# Designing a minibinder against a rotifer thiaminase-2/PQQC domain protein

A largely helical surface that mixes exposed hydrocarbon with charged side chains poses an awkward problem: a binder has to cover the greasy patches without stranding the charges beside them. The site on this thiaminase-2/PQQC domain-containing protein from Bdelloidea was such a surface, and the starting design was a 68-residue minibinder. All structures and binding outcomes here were computed by prediction, and none was measured.

Target sequence: MPSFSASLSKDNLCEASSEHRFIQLASTGEITQEQFNKWLTQDYLFVNSYIRFGAHVLINAPRQDYKVLIKGLSALEEELNWFENKLKEKNISIKNIKPLSANLNYQHWLDDLMHTKKSYLSLITALYAIELCYYEAWKSVKNHDYQEYINRWGSEGFEQFIEQLRVTVDVASITASNNDKQDACQLWNDVMQLEIDFWNMTIDEKLE

Starting binder sequence: QEKKELTKEQLEQIYAIFKAYFKKKYSSSSGSSGNGIYDKDFLDDDDELYDLLDDKDAFYDYMQSYWN

Computed backbone of the complex, before any changes:
């Protein structure tokens, strides 16, 4: 019998990650500095919201998942410092950046999860989906100009963290109701579309 | 408040999930990571469960104690 994580729809995963236009442009070297810096600033703003969602997942987690979730939160705090240094290197003031509408929609979606009664399976599935999309995206980039980003999200170490999250999802599914499983699948699909929209805003002049 | 008891069937499913995970983790791929925060020290916190796979009853007792 396939695991719960194996049953999640892969229909939009490639478009949300490895096959998105942003990622293809980065791989070919055709991404502009303006496009890349837009992603960089927007992802920094996103992570400030996302770390709070990660804490919400921990609040709802069973004891056996505390270690992986706390380590994930620690990694996100380090990532915020790293983003701030990257933006400083590029002379981008963080005080003047504002979230674009796709980023606001994503942040609002996360806030709704934190203020509605979602099962743990739904929350951990959403977290897994978000992290998996970034792993799949950055592991696919073959351009050494972006090696620092590939090392962060396309590494074997990040892959193993993703596998720990996948196992966490599968274990959580063992006691979940069918309704909870259906909701988790919907949240997985929502993440795919939110990731597509997030990448689109960084390269598509019409979306902002 | 009260801990939820796992059934024997649920414990067997959880055991199978971890057995497959550790088989993949330790089979043909390196456990080493690149650089940064996702290094081997970060990732190796699950070795206690790996040691329990050799004793199903100990594994089941461990999972029951932490379930909730």
């Amino acid at each position: 019998m396939p695991s719960f994580s194996a049953s999640l729809s892969k229909d939009n995963l490639c478009e949300a990650s490895s096959e998105h236009r942003f990622i293809q442009l980065a791989s070919t070297g055709e991404i502009t500095q303006e496009q890349f810096n837009k992603w960089l600033t927007q992802d920094y703003l996103f992570v400030n919201s996302y770390i709070r969602f990660g804490a919400h997942v921990l609040i709802n987690a069973p004891r056996q998942d505390y270690k992986v979730l706390i380590k994930g939160l620690s990694a996100l705090e380090e990532e915020l410092n790293w983003f701030e240094n990257k933006l400083k290197e590029k002379n981008i003031s963080i005080k003047n950046i504002k979230p674009l509408s796709a980023n606001l929609n994503y942040q609002h979606w996360l806030d709704d999860l934190m203020h509605t009664k979602k099962s743990y399976l739904s929350l951990i599935t959403a977290l897994y989906a978000i992290e998996l999309c970034y792993y799949e995206a950055w592991k696919s980039v073959k351009n050494h100009d972006y090696q620092e980003y590939i090392n962060r999200w396309g590494s074997e170490g990040f892959e193993q963290f993703i596998e720990q999250l996948r196992v966490t999802v599968d274990v959580a599914s063992i006691t979940a109701s069918n309704n909870d499983k259906q909701d988790a699948c919907q949240l997985w699909n929502d993440v795919m579309q939110l990731e597509i929209d997030f990448w689109n805003m960084t390269i598509d002049e019409k979306l902002e | 408040q009260e801990k939820k008891e796992l059934t024997k069937e649920q414990l067997e499913q959880i055991y199978a999930i971890f057995k497959a995970y550790f088989k993949k983790k330790y089979s043909s791929s390196s456990g080493s990571s690149g650089n940064g925060i996702y290094d081997k020290d970060f990732l190796d916190d699950d070795d206690e469960l790996y040691d329990l796979l050799d004793d199903k009853d100990a594994f089941y007792d461990y999972m029951q104690s932490y379930w909730n």

Along the binder's first helix, Q10, Q13, I14, I17 and F18 covered the target's V167, D170, V171 and I174. Binder Y21 lay against target E163, Q164 and V167, and binder K24 formed a salt bridge with E163. Binder I37, Y38 and F42 in the second helix, with L43 and D45 just beyond, met a patch including target K71, A75, E78, G157, F158 and F161. Near the binder's C-terminus, Y66 and W67 reached target R63, Q64, V171 and T175.

Each design was built on the incumbent, the best design up to that point, and compared with it. Substitutions always refer to the binder.

## Design 1: S to N at position 33, F to I at 42, L to H at 43

This variant's predicted affinity stayed about level with the incumbent's, and the starting design was kept. Loop position 33 had no stable contact in either form. I42 leaned on target Q164, giving up the phenylalanine's contacts with target K71 and F161, while H43 lost the leucine's hold around target Q160. Binder D45 gained a salt bridge to target K67, which may have offset the losses.

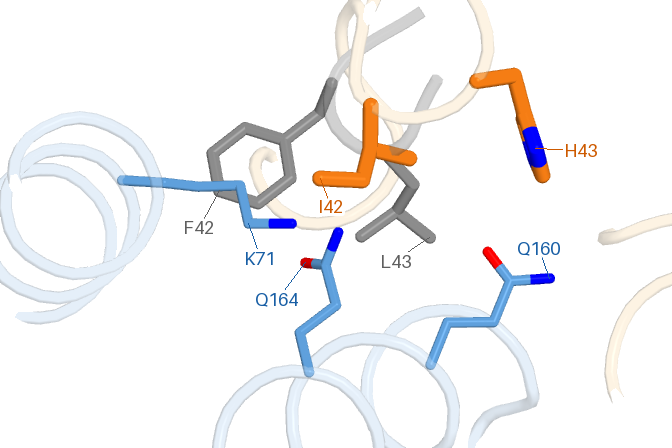
F to I at 42 and L to H at 43 near target K71, Q160 and Q164 (blue), with old side chains gray, new ones orange and the old binder laid onto the new pose. Each close-up shows one of several predicted models, with close polar atoms joined by dashes; the discussion ignores those that don't recur across predictions.

## Design 2: L to F at position 6, S to H at 32

Predicted affinity was essentially retained, so the incumbent stood. The larger F6 rested on target T175, which leucine had only grazed, but binder W67 lost touch with target Q64 and V171, possibly an even trade. H32, like the serine, merely brushed target E156.

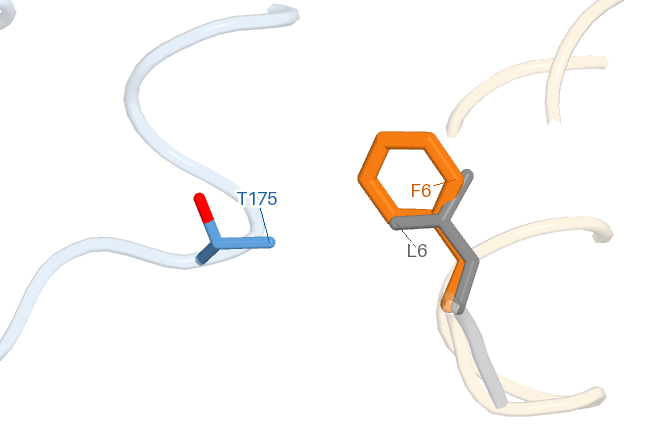
L to F at position 6, with target T175.

## Design 3: I to V at position 14, Y to E at 21

Of the two, the incumbent was the better predicted binder. The shorter V14 still reached target I174 but no longer V171. E21 formed a salt bridge with target R166, yet put a negative charge beside target E163 and lost the ring's packing there and on Q164. Reduced coverage and charge repulsion could both have contributed.

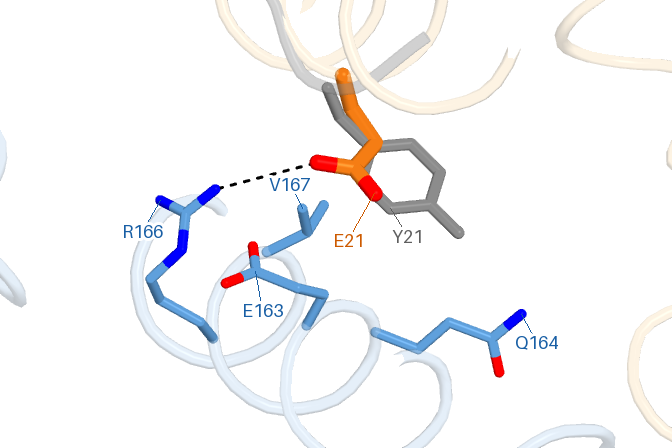
Y to E at position 21, with target E163, Q164, R166 and V167.

## Design 4: S to P at position 32, F to H at 42

The variant's affinity probably matched the incumbent's, and neither substitution was kept. P32 lost a marginal contact with target E156, and the more polar H42 let go of target K71 and F161. As in design 1, the phenylalanine appeared dispensable in this background.

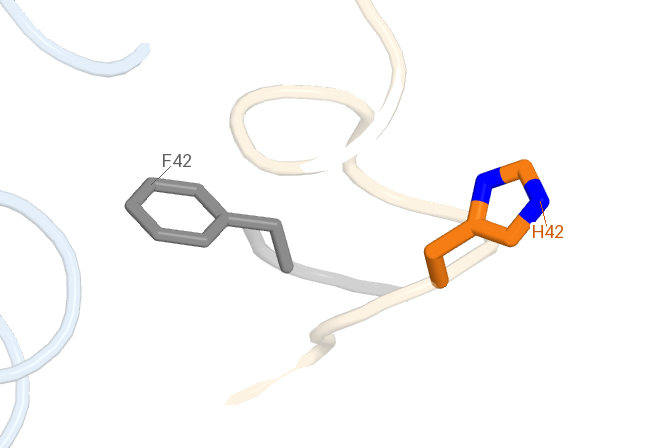
F to H at position 42, with the old binder laid onto the new pose and no target residue close enough to draw.

## Design 5: G to Y at position 31, L to Y at 43

Computed affinity was about unchanged, leaving the incumbent in place. Y31 only skimmed target E156 and Q160. Y43 hydrogen-bonded to the target backbone at G157 and F161 and lay against Q160, F161 and Q164. Leucine had already occupied much of that surface, so the tyrosine may simply have exchanged one adequate fit for another.

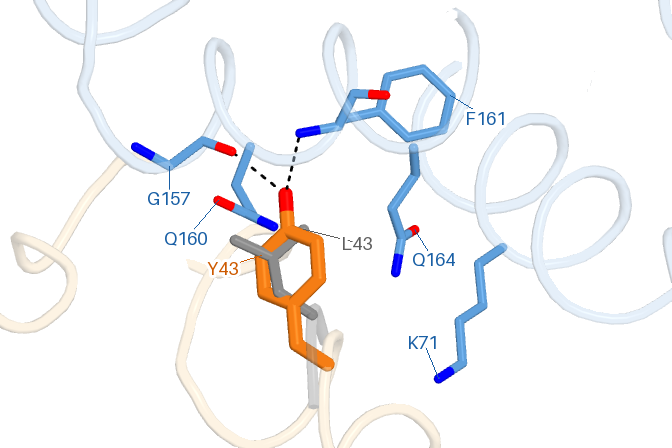
L to Y at position 43, with target K71, G157, Q160, F161 and Q164.

## Design 6: D to N at position 44, L to I at 49, Y to N at 66

Here the variant was the better predicted binder, and it became the incumbent with all three substitutions. Positions 44 and 49 made no lasting target contact before or after. N66, in the fourth helix, kept the tyrosine's packing on target R63 and Q64 and added backbone-to-backbone hydrogen bonding with them. A smaller side chain may have let the main chains approach, although the substitutions were not separated and removing the charge at 44 could also have mattered.

In this incumbent's model, binder Y21 also hydrogen-bonded to target Q160 and Q164.

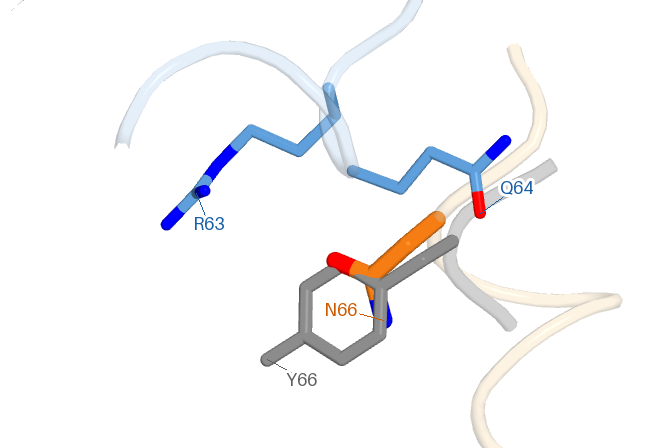
Y to N at position 66, with target R63 and Q64.

## Design 7: Y to W at position 21, F to L at 42

This variant's affinity probably sank below the incumbent's. W21 stayed on target Q164 and V167 but, lacking the tyrosine's hydroxyl and shape, lost the hydrogen bonding and the packing on target E163. L42 retained only packing on target K71. Earlier tolerance at 42 made position 21 the likelier cause.

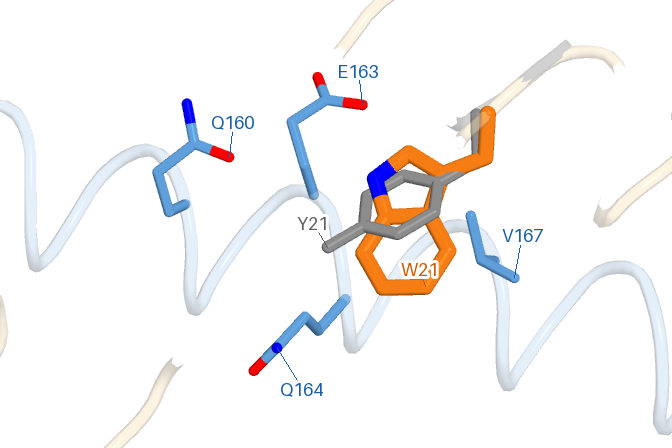
Y to W at position 21, with target Q160, E163, Q164 and V167.

## Design 8: F to H at position 18, L to H at 43

Predicted affinity held about steady, and the incumbent remained. H18 kept target V167 but lost V171. H43 only brushed target Q160 and gave up the backbone hydrogen bond to Q164. The thinner contacts did not explain why so little changed.

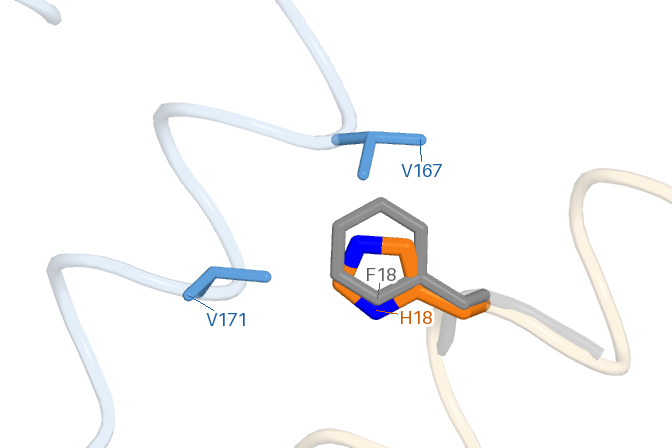
F to H at position 18, with target V167 and V171.

## Design 9: I to V at position 17, Y to W at 21, K to Y at 24

The incumbent was by far the better predicted binder. The variant could not be placed reliably on the target, so its contacts were unknown. The replaced residues had covered target D170, V171 and I174 (from I17), bonded to Q160 and Q164 (from Y21) and paired with E163 (from K24). Disturbing successive turns of one helix plausibly removed too much support at once.

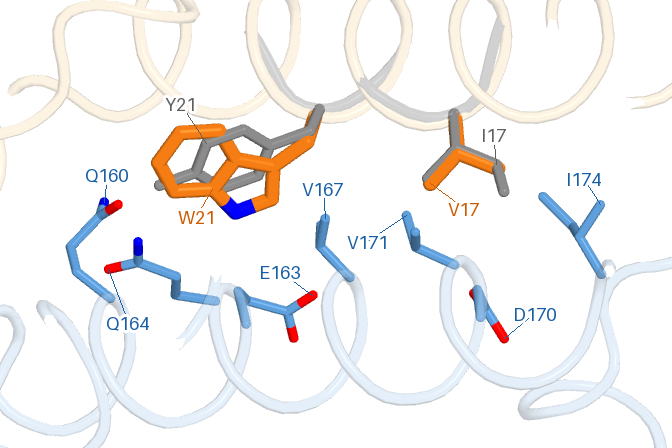
Y to W at 21 and I to V at 17, with target Q160, E163, Q164, V167, D170, V171 and I174.

## Design 10: Y to F at position 38, D to P at 45

The variant's predicted affinity fell below the incumbent's. Without the hydroxyl, F38 lay on target A75 and G157 and lost the aromatic neighbors F158 and F161. P45 could not replace the aspartate's salt bridge to target K71, and proline may also have constrained the loop. Either substitution could have been responsible.

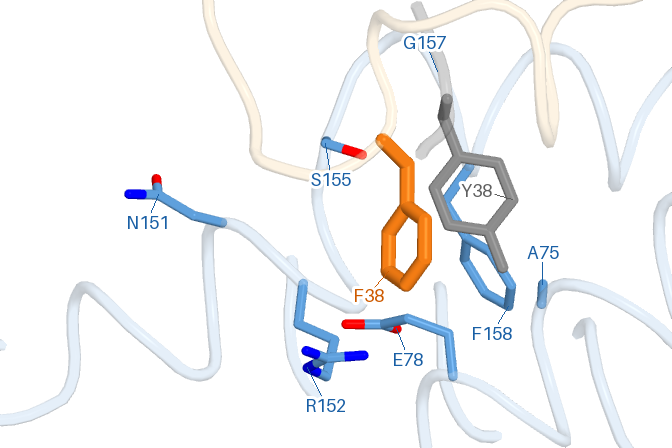
Y to F at position 38, with target residues including A75, R152, G157 and F158.

## Design 11: I to F at position 14, S to L at 30, S to N at 32

Computed affinity diminished relative to the incumbent. F14 contacted target V171 and I174 just as isoleucine had, L30 settled against target E156 and Q160, and N32 lost the serine's faint contact with E156. The contacts offered no clear explanation, though a ring may have fitted less well at 14, or leucine may have shielded the target's acid from water.

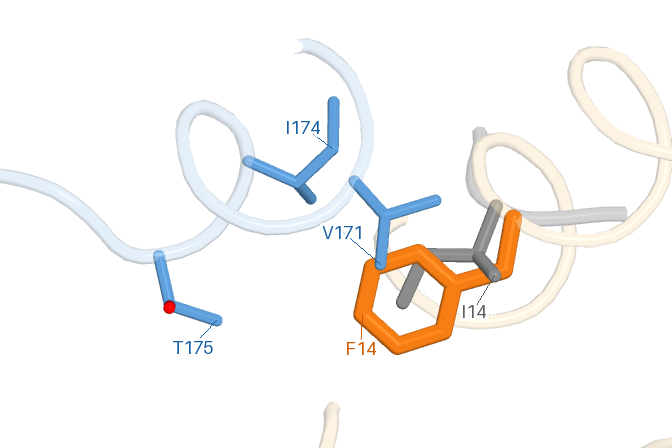
I to F at position 14, with target V171, I174 and T175.

## Design 12: Y to F at position 21, W to S at 67

The prediction favored the incumbent over this variant. F21 preserved the packing on target E163, Q164 and V167, but had no hydroxyl to bond with Q160 and Q164. S67 lost the tryptophan's contact with target T175, and the binder shifted on the site. The result suggested that a ring alone was insufficient at 21, though the change at 67 confounded it.

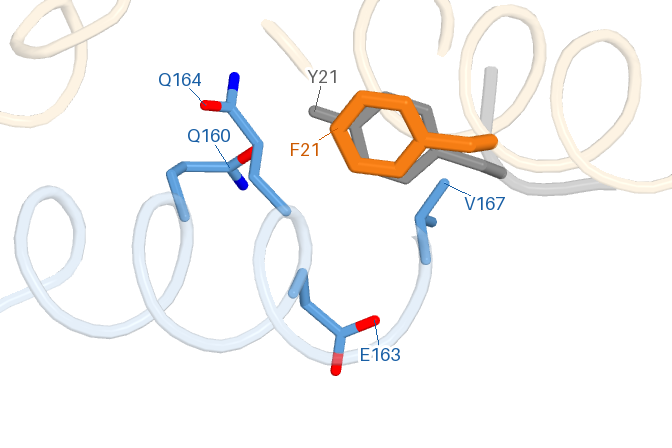
Y to F at position 21, with target Q160, E163, Q164 and V167.

## Design 13: I to L at position 17, K to I at 24, Y to L at 38

This variant's affinity probably dropped below the incumbent's. L17 kept the same target partners, D170, V171 and I174. I24 forfeited the salt bridge to target E163, and L38 touched only target A75, leaving G157, F158 and F161. The lost charge pair and aromatic packing seemed likelier causes than the conservative change at 17.

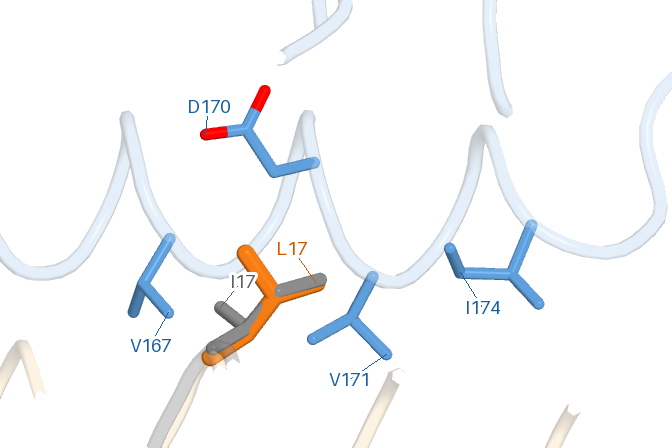
I to L at position 17, with target V167, D170, V171 and I174.

## Design 14: Y to E at position 21, F to H at 42

Predicted affinity was reduced against the incumbent. E21 again paired with target R166 while sitting close to the like-charged E163, and the tyrosine's hydrogen bonds disappeared. H42 disengaged from target K71 and F161, and the pose moved. Since histidine at 42 had been tolerated in design 4, the glutamate was the stronger suspect.

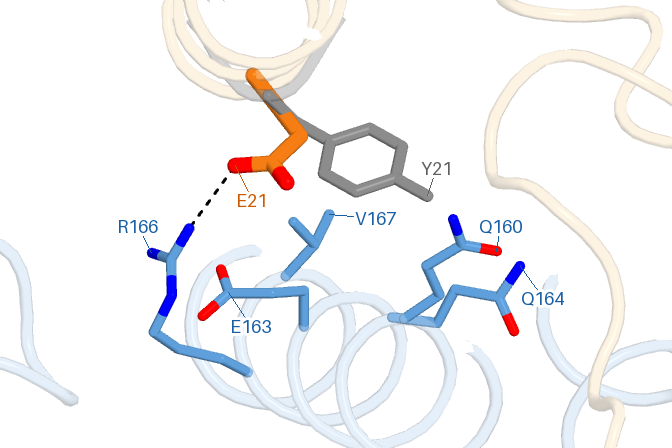
Y to E at position 21, with target Q160, E163, Q164, R166 and V167.

## Design 15: F to Y at position 18, G to Y at 31, I to W at 37

Neither the variant nor the incumbent emerged as the better predicted binder, so the incumbent stayed. Y18 covered target V167 and V171 as phenylalanine had, W37 kept the isoleucine's contacts with target A75 and E78, and Y31 found no stable partner. The extra bulk was apparently accommodated without reaching anything new.

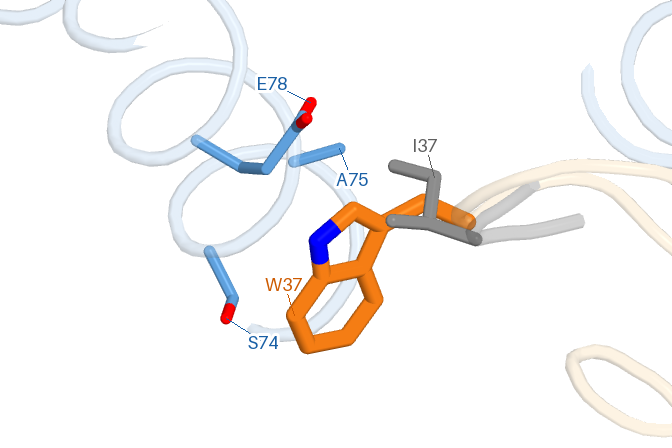
I to W at position 37, with target S74, A75 and E78.

## Design 16: D to L at position 41, W to S at 67

This variant's predicted affinity rose above the incumbent's, and both substitutions were carried forward. D41 had made no stable contact, whereas L41 packed against target K71 and A75 and took over the backbone hydrogen bond to K71 from binder F42. Leucine plausibly suited the alanine and the lysine's hydrocarbon stem. S67 traded packing on target T175 for a backbone hydrogen bond to Q64.

Binder Y38 also gained target A75 and R152, and binder D39 bonded to the backbone of target G157. Serine at 67 had appeared in the weaker-predicted design 12, which hinted at a role for L41 without isolating it.

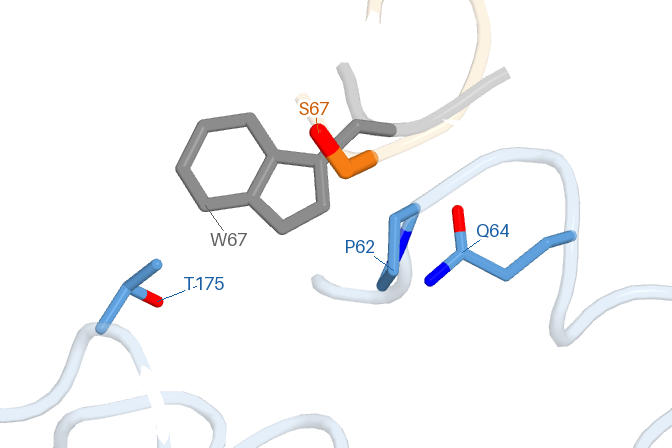
W to S at position 67, with target P62, Q64 and T175.

## Design 17: Y to R at position 38, D to L at 39, S to Q at 67

Computed affinity fell far below the incumbent's. R38 abandoned the tyrosine's whole patch of target A75, R152, G157, F158 and F161, where a positive charge was probably unwelcome beside R152. L39 could not supply the aspartate's hydrogen bond to target G157, and Q67 only grazed target P62 and Q64. Binder I37 lost its contacts too, suggesting that this part of the second helix had come away.

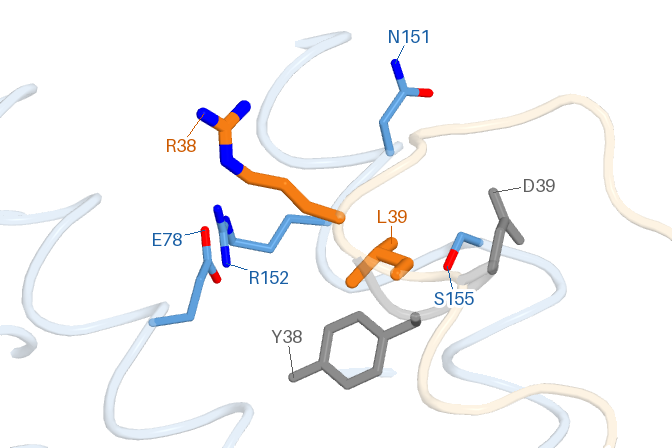
Y to R at 38 and D to L at 39 near target E78, N151, R152 and S155, with the old binder laid onto the new pose.

## The resulting binder

The best overall was design 16, combining L41 and S67 with the N44, I49 and N66 of design 6. It was predicted to bind far better than the starting design, with a confidently modelled interface.

Final binder sequence: QEKKELTKEQLEQIYAIFKAYFKKKYSSSSGSSGNGIYDKLFLNDDDEIYDLLDDKDAFYDYMQSNSN

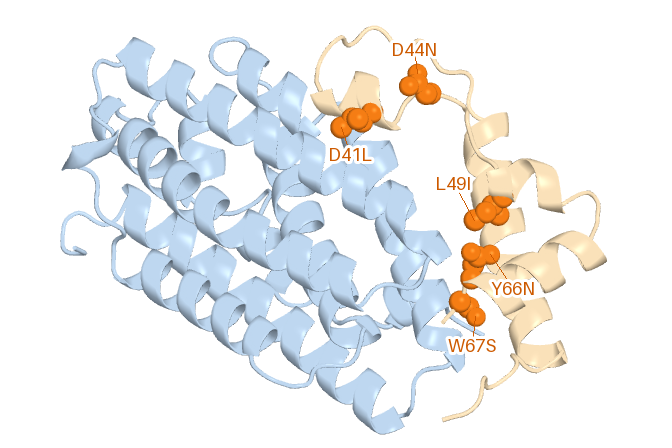
The final complex, with the target pale blue, the binder pale orange and side chains that differ from the start as orange spheres.

## What the predictions favor at this site

Every design combined substitutions, so these preferences remained inferences. The predictions favored a nonpolar first-helix face over target V167, V171 and I174, with isoleucine at binder positions 14 and 17 and a ring of some kind at 18. They favored tyrosine at binder position 21, packing on target V167 while bonding to Q160, and lysine at 24 opposite target E163.

In the second helix, they favored binder Y38 against target G157, F158 and F161, D39 as a partner for the G157 backbone, and L41 across target K71 and A75. At the C-terminus, the small polar N66 and S67 accompanied backbone hydrogen bonding to target R63 and Q64.

Replacing binder Y21 or Y38 was the main thing to avoid: every design that did so had lower predicted affinity, even with phenylalanine. Designs lacking binder K24 fared poorly too. Added bulk at binder positions 6, 31 and 37 brought no predicted gain, and positions 42 and 43 tolerated several side chains in the backgrounds tried.